The target, a bacterial nucleotidyltransferase: MTKFQSLYEDFRSALERFDEILKEPKNDIVRDSAIKRFELVFELAWKTTKAYLEDYHNGTCVSPRECFREAFRIGLIEHDEHWIGMTATRNYTVHAYKQALAEKIYVELPQTLIMFKKLAEAFEKNKSA

The starting binder, a nanobody: EVQLVESGGGLVQPGGSLRLSCTASGMDYSGFFSGWYRQAPGNQRELAATIGILGTTLYADSVKGRFTISRDKNTVYLQMNSLKPEDTAVYYCHLILAEDEFELLEYWGQGTQVTVSS

Modelled complex:
Amino acid sequence: MTKFQSLYEDFRSALERFDEILKEPKNDIVRDSAIKRFELVFELAWKTTKAYLEDYHNGTCVSPRECFREAFRIGLIEHDEHWIGMTATRNYTVHAYKQALAEKIYVELPQTLIMFKKLAEAFEKNKSA
Amino acid sequence: EVQLVESGGGLVQPGGSLRLSCTASGMDYSGFFSGWYRQAPGNQRELAATIGILGTTLYADSVKGRFTISRDKNTVYLQMNSLKPEDTAVYYCHLILAEDEFELLEYWGQGTQVTVSS
């Protein structure tokens, strides 16, 4: 099992749990859990991209922004300002102890799920070598 | 520093429309949470609408279906349709910015008056 394959399995698992929590009726516990699961999926998304570049494209990246830029450059993802927005959103999650901000973050999470699912589909298409 | 410059308020008849705008001067970054709050005389400031980093909107029940928030780069708009006397208030532009993990900055506009009266 390659580093990419291992990280991709973790990414898919985390993404499934993120999808599940977003289907639950909203309350403070569901909201806080969803934000935490977003953070995990986000970290796995760019780290899986890093492993993908290293295993298949003789490349690398060392930050979320760089990893998504490289993913776009090689055609793994389409250009979409939402990747930049999700990187910014991750910065706001450390302040989610502010209830009003946590609410604003939460309502954006379904859109992030769509973006992460697109990335998972891209990995699935390209993991079969 | 970031300054919020609001415009578009005024006097309008019931059923009329107004469009508020708020420009965040001194920045060209669109990765922020922004919105419009309003305050009628003698009342607390209350949320009317917000728009998030990814463009997701949230509306107070009292304005849902009548108000539309949108953003183009560093300018935030509030389109207000089917205005009612109850919408009479000072409207404040609001912005939350986190440039990094360590600091959360909050900015308020000076307010623009909206008056709905026959």
């Amino acid at each position: 099992m390659t580093k990419f394959q291992s990280l991709y399995e973790d990414f898919r698992s985390a993404l499934e749990r993120f999808d599940e929590i977003l289907k639950e009726p909203k309350n403070d516990i569901v909201r806080d859990s969803a934000i935490k699961r977003f953070e995990l999926v986000f970290e796995l998304a760019w780290k899986t991209t890093k492993a993908y570049l290293e295993d298949y494209h003789n490349g690398t990246c060392v930050s979320p922004r760089e990893c998504f830029r490289e993913a776009f450059r090689i055609g793994l993802i389409e250009h979409d300002e939402h990747w930049i927005g999700m990187t910014a959103t991750r910065n706001y999650t450390v302040h989610a102890y502010k209830q009003a901000l946590a609410e604003k973050i939460y309502v954006e999470l379904p859109q992030t799920l769509i973006m992460f699912k697109k990335l998972a589909e891209a990995f699935e298409k390209n993991k079969s070598a | 520093e970031v300054q919020l410059v609001e415009s578009g308020g005024g006097l309008v008849q019931p059923g009329g429309s107004l469009r508020l705008s708020c420009t965040a001067s001194g920045m060209d970054y669109s990765g922020f949470f922004s919105g419009w709050y309003r305050q009628a005389p003698g009342n607390q400031r209350e949320l009317a609408a917000t728009i998030g980093i990814l463009g997701t909107t949230l509306y107070a029940d009292s304005v849902k279906g009548r108000f539309t928030i949108s953003r183009d780069k560093n300018t935030v708009y509030l389109q207000m349709n089917s205005l009612k006397p109850e919408d009479t208030a000072v409207y404040y532009c609001h912005l939350i910015l986190a440039e990094d993990e360590f600091e959360l900055l909050e900015y308020w506009g000076q307010g623009t008056q909206v008056t709905v009266s026959s």

The site was largely helical, running from target His82 to Thr112. The binder's CDR1 lay against target Tyr92 and the Leu101, Lys104, Ile105 patch, CDR2 reached from His82 across to Glu108 and Gln111, and CDR3 covered Tyr92 to Leu101. Residues are numbered sequentially along each chain, not by an antibody scheme.

All structures and binding effects here came from computation, not measurement. Each step was made on the baseline, the best design up to that point.

## Step 1: F33D

Binder Phe33, in CDR1, packed against target Tyr92, Leu101, Lys104 and Ile105. F33D was predicted to reduce affinity. The aspartate kept contact with Tyr92 and formed a salt bridge with Lys104, but left Leu101 and Ile105 and sat near the like-charged Glu108. The ion pair apparently could not repay the lost hydrophobic packing.

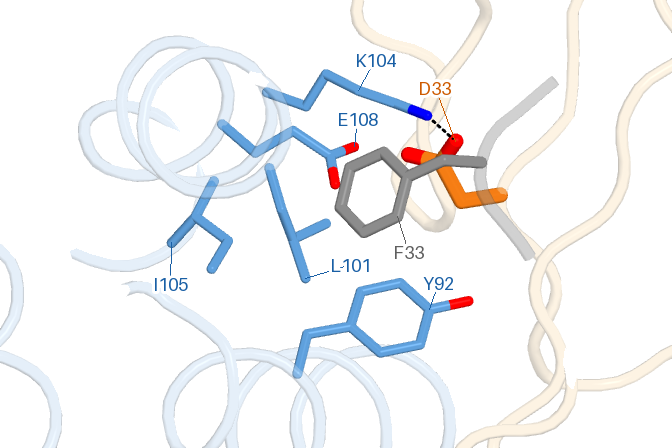
F33D, old side chain gray and new orange, with target Tyr92, Leu101, Lys104, Ile105 and Glu108 in blue. These views use one predicted model apiece and draw its polar contacts as dashes; the description keeps to bonds found in a majority of the models.

## Step 2: L54S

In CDR2, Leu54 touched target His82, Gly85, Met86, Glu108 and Gln111. In the L54S variant, modelled binding was weaker than in the baseline. Serine hydrogen-bonded to Glu108 but packed only on Gln111, and binder Gly55 and Thr56 lost their backbone bonds to Glu108. Leucine probably helped seat the whole loop.

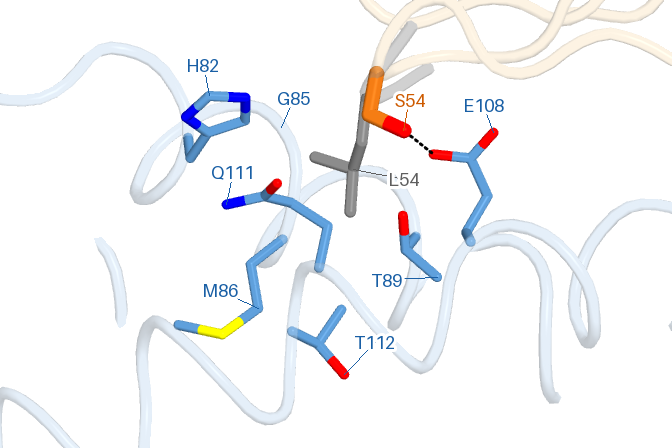
L54S with target His82, Gly85, Met86, Glu108 and Gln111.

## Step 3: E103D

Glu103, in CDR3, only grazed target His95. The binder carrying E103D roughly matched the baseline in predicted binding and was not kept. Aspartate was just as peripheral, so shortening the side chain at constant charge presumably mattered little.

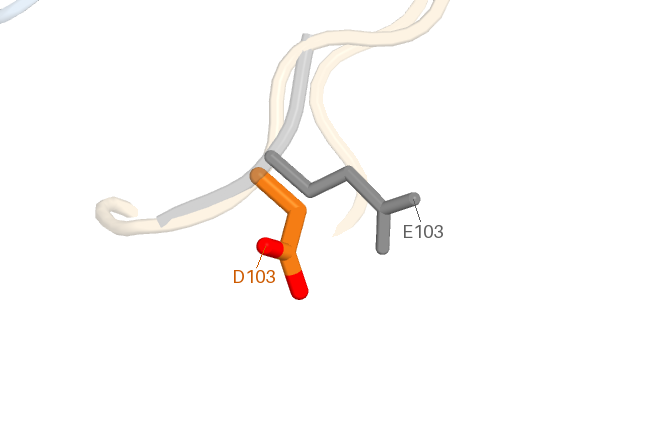
E103D, with no target residue near enough to draw.

## Step 4: T50Y

Thr50, in CDR2, rested on target Lys104. For T50Y, computed binding was stronger, and this became the baseline. Tyrosine kept that contact, while binder Ile96 gained packing on target Leu101 and Lys104. A broad ring suits lysine's long aliphatic stem and may have tightened the surrounding fit.

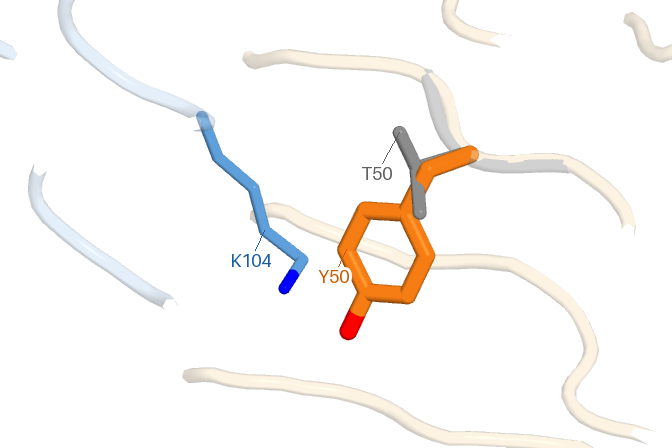
T50Y with target Lys104.

## Step 5: G31L

Gly31, in CDR1, offered only a backbone hydrogen bond to target Tyr92. G31L made for a better predicted binder and was carried forward. Leucine preserved the bond and added packing on target Ala88, probably covering nonpolar surface that glycine could not reach, although binder Leu54 slipped off target Met86.

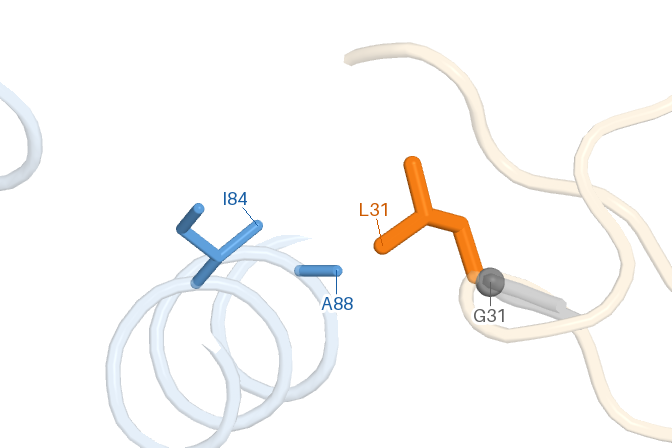
G31L with target Ile84 and Ala88.

## Step 6: L31I + L58V

Leu31 packed on target Ala88 and bonded to Tyr92, while Leu58, in CDR2, brushed target Lys104 and Val107. The pair was predicted to lower affinity. Ile31 kept the same contacts and Val58 packed on Val107, but binder Leu54 left target Gln111 and binder Ile96 stopped packing on Tyr92. Branching nearer the backbone may have shifted the loops, though neither replacement was tested alone.

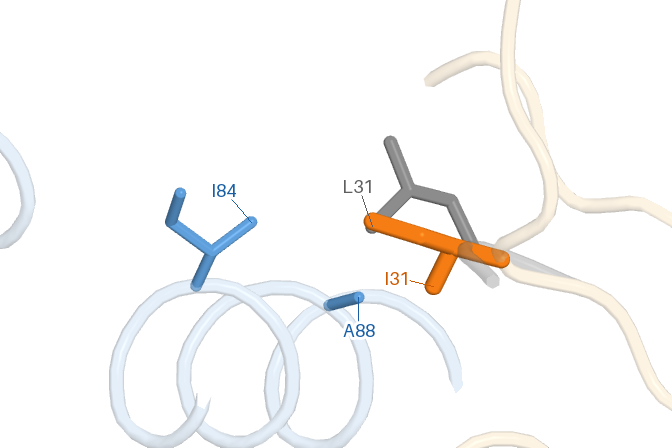
L31I with target Ile84 and Ala88.

## Step 7: T56I + L97Y

Thr56, in CDR2, packed on target Val107 and Glu108 and hydrogen-bonded to Glu108 and Gln111. Leu97, in CDR3, scarcely met target Tyr92. In this variant, modelled binding was about as strong as in the baseline, which stayed. Ile56 traded the Gln111 hydrogen bond for packing, perhaps an even exchange, and Tyr97 remained marginal.

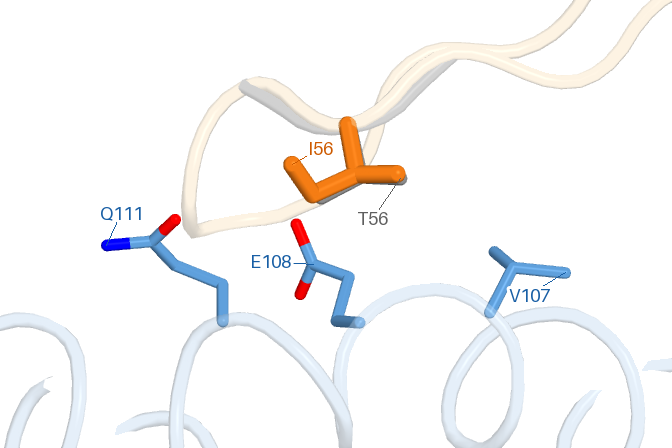
T56I with target Val107, Glu108 and Gln111.

## Step 8: L31I + E101I

Leu31 lay on target Ala88, and Glu101, in CDR3, on target Val94. The binder carrying both replacements underperformed the baseline in predicted binding. Ile31 lost Ala88, while Ile101 moved to target Asn91 and made a backbone bond to His95. L31I had now appeared in two weaker pairs, which cast suspicion on it without isolating it.

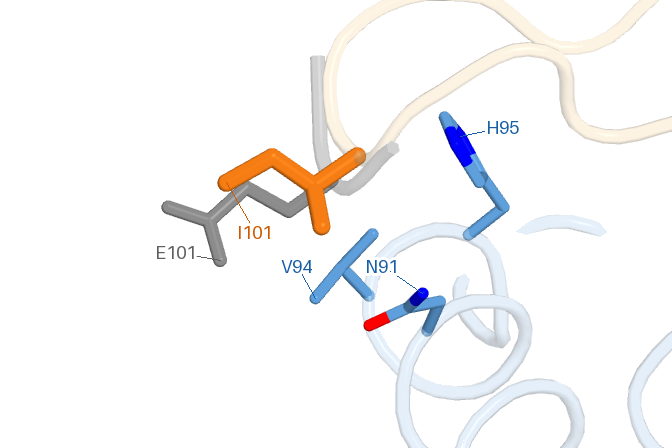
E101I with target Asn91, Val94 and His95.

## Step 9: L31M + F33V

Leu31 covered target Ala88, and Phe33 spanned target Tyr92, Leu101, Lys104 and Ile105. Computed binding for this pair was far weaker than the baseline's. Met31 missed Ala88, and Val33 reached neither Leu101 nor Ile105. Both remained nonpolar, so shape and reach were the likely problem, with the blame impossible to divide.

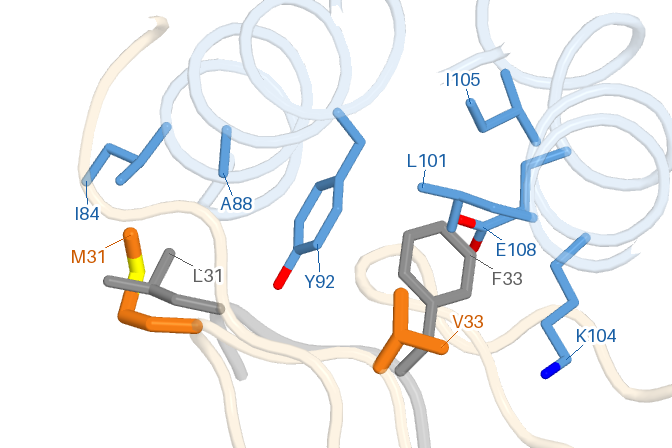
F33V and L31M with target Ala88, Tyr92, Leu101, Lys104 and Ile105.

## Step 10: L54D

Leu54 now packed on target Gly85, Glu108 and Gln111. L54D made for a far worse predicted binder. Aspartate touched target His82 but put a negative charge beside Glu108, and binder Gly55 and Thr56 again lost their backbone bonds to that glutamate. Repulsion probably compounded the loss of leucine's packing.

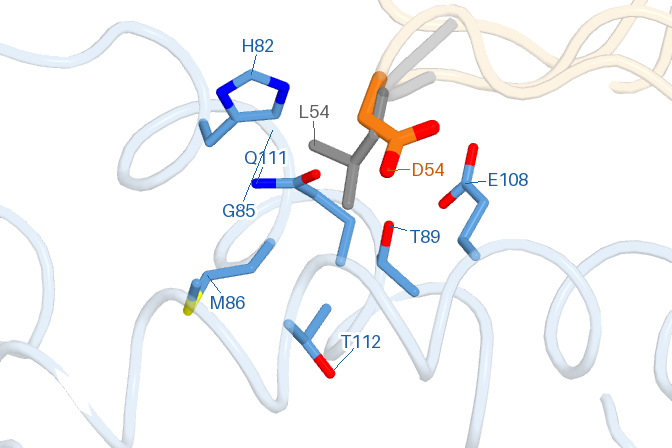
L54D with target His82, Gly85, Glu108 and Gln111.

## Step 11: F33N

Phe33 still bridged target Tyr92 and the Leu101, Lys104, Ile105 patch. F33N was predicted to reduce affinity sharply. Asparagine retained only Tyr92. Like aspartate and valine, it seemed too small to cover the surface under the phenyl ring.

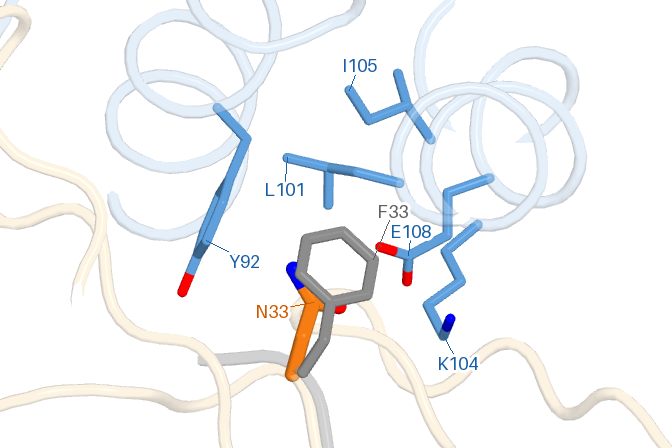
F33N with target Tyr92, Leu101, Lys104 and Ile105.

## Step 12: Y50F

Tyr50 packed on target Lys104. In the Y50F variant, modelled binding was weaker than in the baseline. Phenylalanine still packed there, and the only contact lost was elsewhere, between binder Glu101 and target Val94. The hydroxyl evidently mattered, but the contacts did not show why.

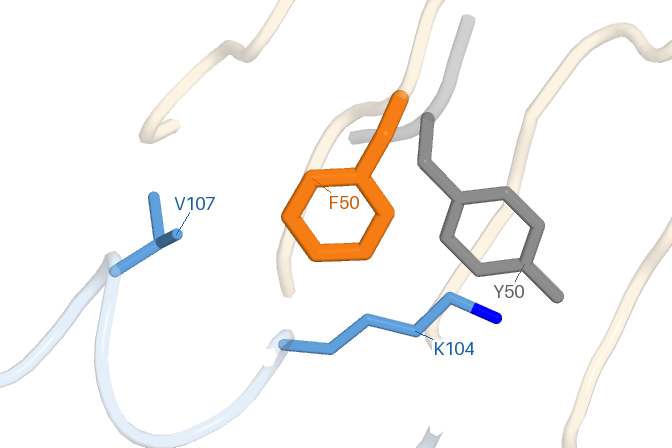
Y50F with target Lys104 and Val107.

## Step 13: A98F

Ala98, in CDR3, packed on target Tyr92 and bonded to it through the backbone. The binder carrying A98F fell short of the baseline in predicted binding. The ring added contacts with target Asn91, Val94 and His95, yet binder Glu101 lost Val94. The extra bulk may have crowded the loop more than it improved the fit.

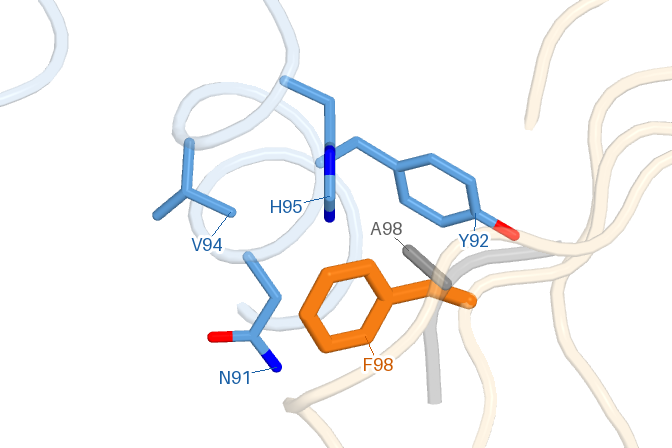
A98F with target Asn91, Tyr92, Val94 and His95.

## Step 14: G52K + L54Y

Gly52, in CDR2, lay at the fringe of target Glu108, and Leu54 packed on target Gly85, Glu108 and Gln111. Computed binding for this pair was far weaker. The complex could not be modelled reliably, leaving no new contacts to interpret. Two larger side chains might have overfilled the loop, but that was conjecture.

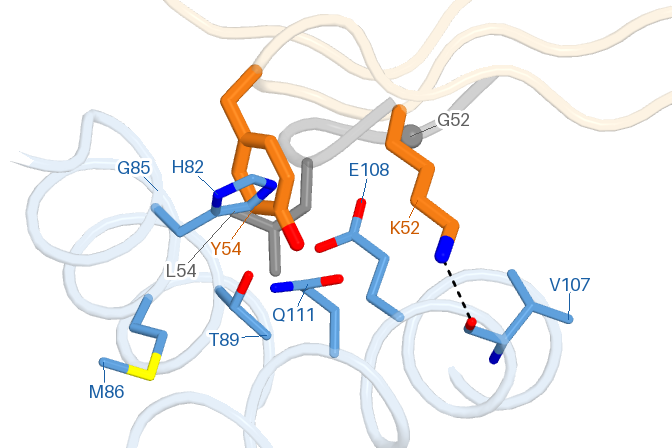
L54Y and G52K with target His82, Gly85, Glu108 and Gln111.

## Step 15: L97G

Leu97 made only glancing contact with target Tyr92. L97G made for a worse predicted binder. Glycine was equally marginal, but neighbouring binder Ile96 lost its backbone bond to Tyr92. Since tyrosine had been tolerated here alongside T56I, glycine's flexibility may have loosened CDR3.

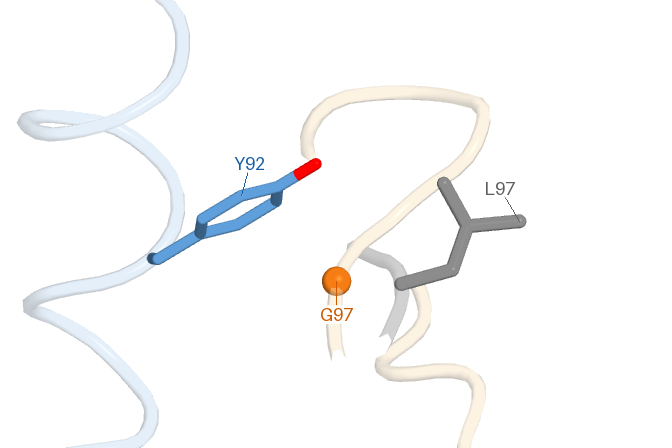
L97G with target Tyr92.

## Step 16: G55H + L104F

Gly55, in CDR2, made a backbone bond to target Glu108, and Leu104, in CDR3, packed on target Tyr92, His95, Lys98 and Leu101. The pair was predicted to enhance affinity and became the baseline. His55 hardly reached Glu108, and Phe104 kept the leucine's partners except Tyr92. Binder Phe33 and Thr56 gained contacts with Glu108, and Leu58 with target Val107, while some packing elsewhere was lost. The interface may have settled more favorably, but neither replacement could be credited alone.

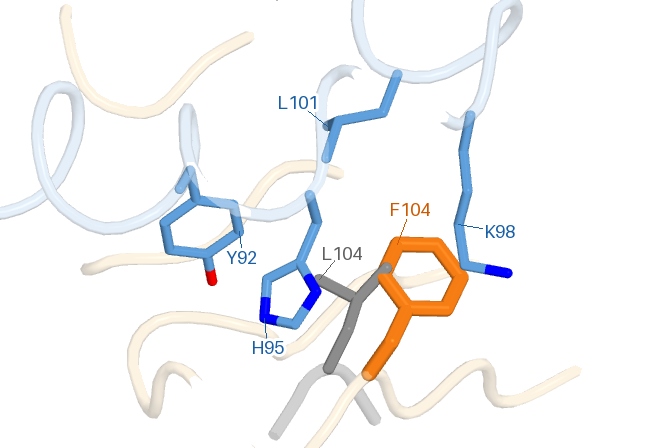
L104F with target Tyr92, His95, Lys98 and Leu101.

## Step 17: L54I + F104S

Leu54 packed on target Gly85 and Glu108, and Phe104 on target His95, Lys98 and Leu101. In this variant, modelled binding was far weaker than in the baseline. Ile54 kept leucine's contacts and added Gln111. Ser104 hydrogen-bonded to Lys98 but abandoned Leu101, and binder Glu99 lost a salt bridge to target Arg65. Losing the ring seemed the likelier cause, though it was not isolated.

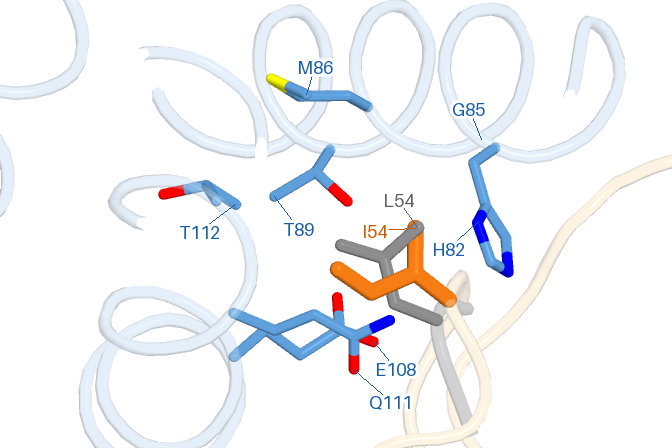
L54I with target Gly85, Glu108 and Gln111.

## The final design

The best design carried G31L + T50Y + G55H + L104F. It was predicted to bind far better than the start, with a confidently modelled interface.

Its sequence: EVQLVESGGGLVQPGGSLRLSCTASGMDYSLFFSGWYRQAPGNQRELAAYIGILHTTLYADSVKGRFTISRDKNTVYLQMNSLKPEDTAVYYCHLILAEDEFEFLEYWGQGTQVTVSS

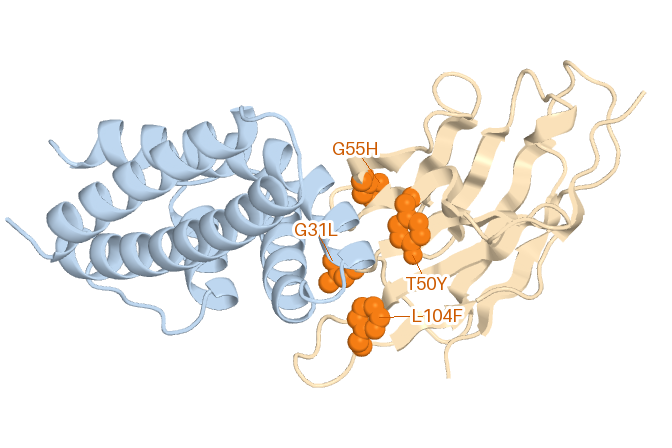
The final complex, target pale blue and binder pale orange, with side chains that differ from the start as orange spheres.

## What this target wants

The predictions favored nonpolar side chains of the right shape, set among hydrogen bonds to target Tyr92 and Glu108. On the binder, that meant phenylalanine at 33 over target Tyr92, Leu101, Lys104 and Ile105, leucine at 31 on Ala88, tyrosine rather than threonine or phenylalanine at 50 against Lys104, and leucine at 54 beside Gly85 and Glu108. A large hydrophobe at 104, covering target His95, Lys98 and Leu101, also looked favorable, though the support for it, and for histidine at 55, came only from paired replacements.

Binder positions 56 and 103 tolerated the changes tried. The predictions disfavored small or polar residues at 33 and 54, acids near target Glu108, glycine at 97 and phenylalanine at 98. A new salt bridge or hydrogen bond did not rescue predicted binding when it came at the cost of hydrophobic packing.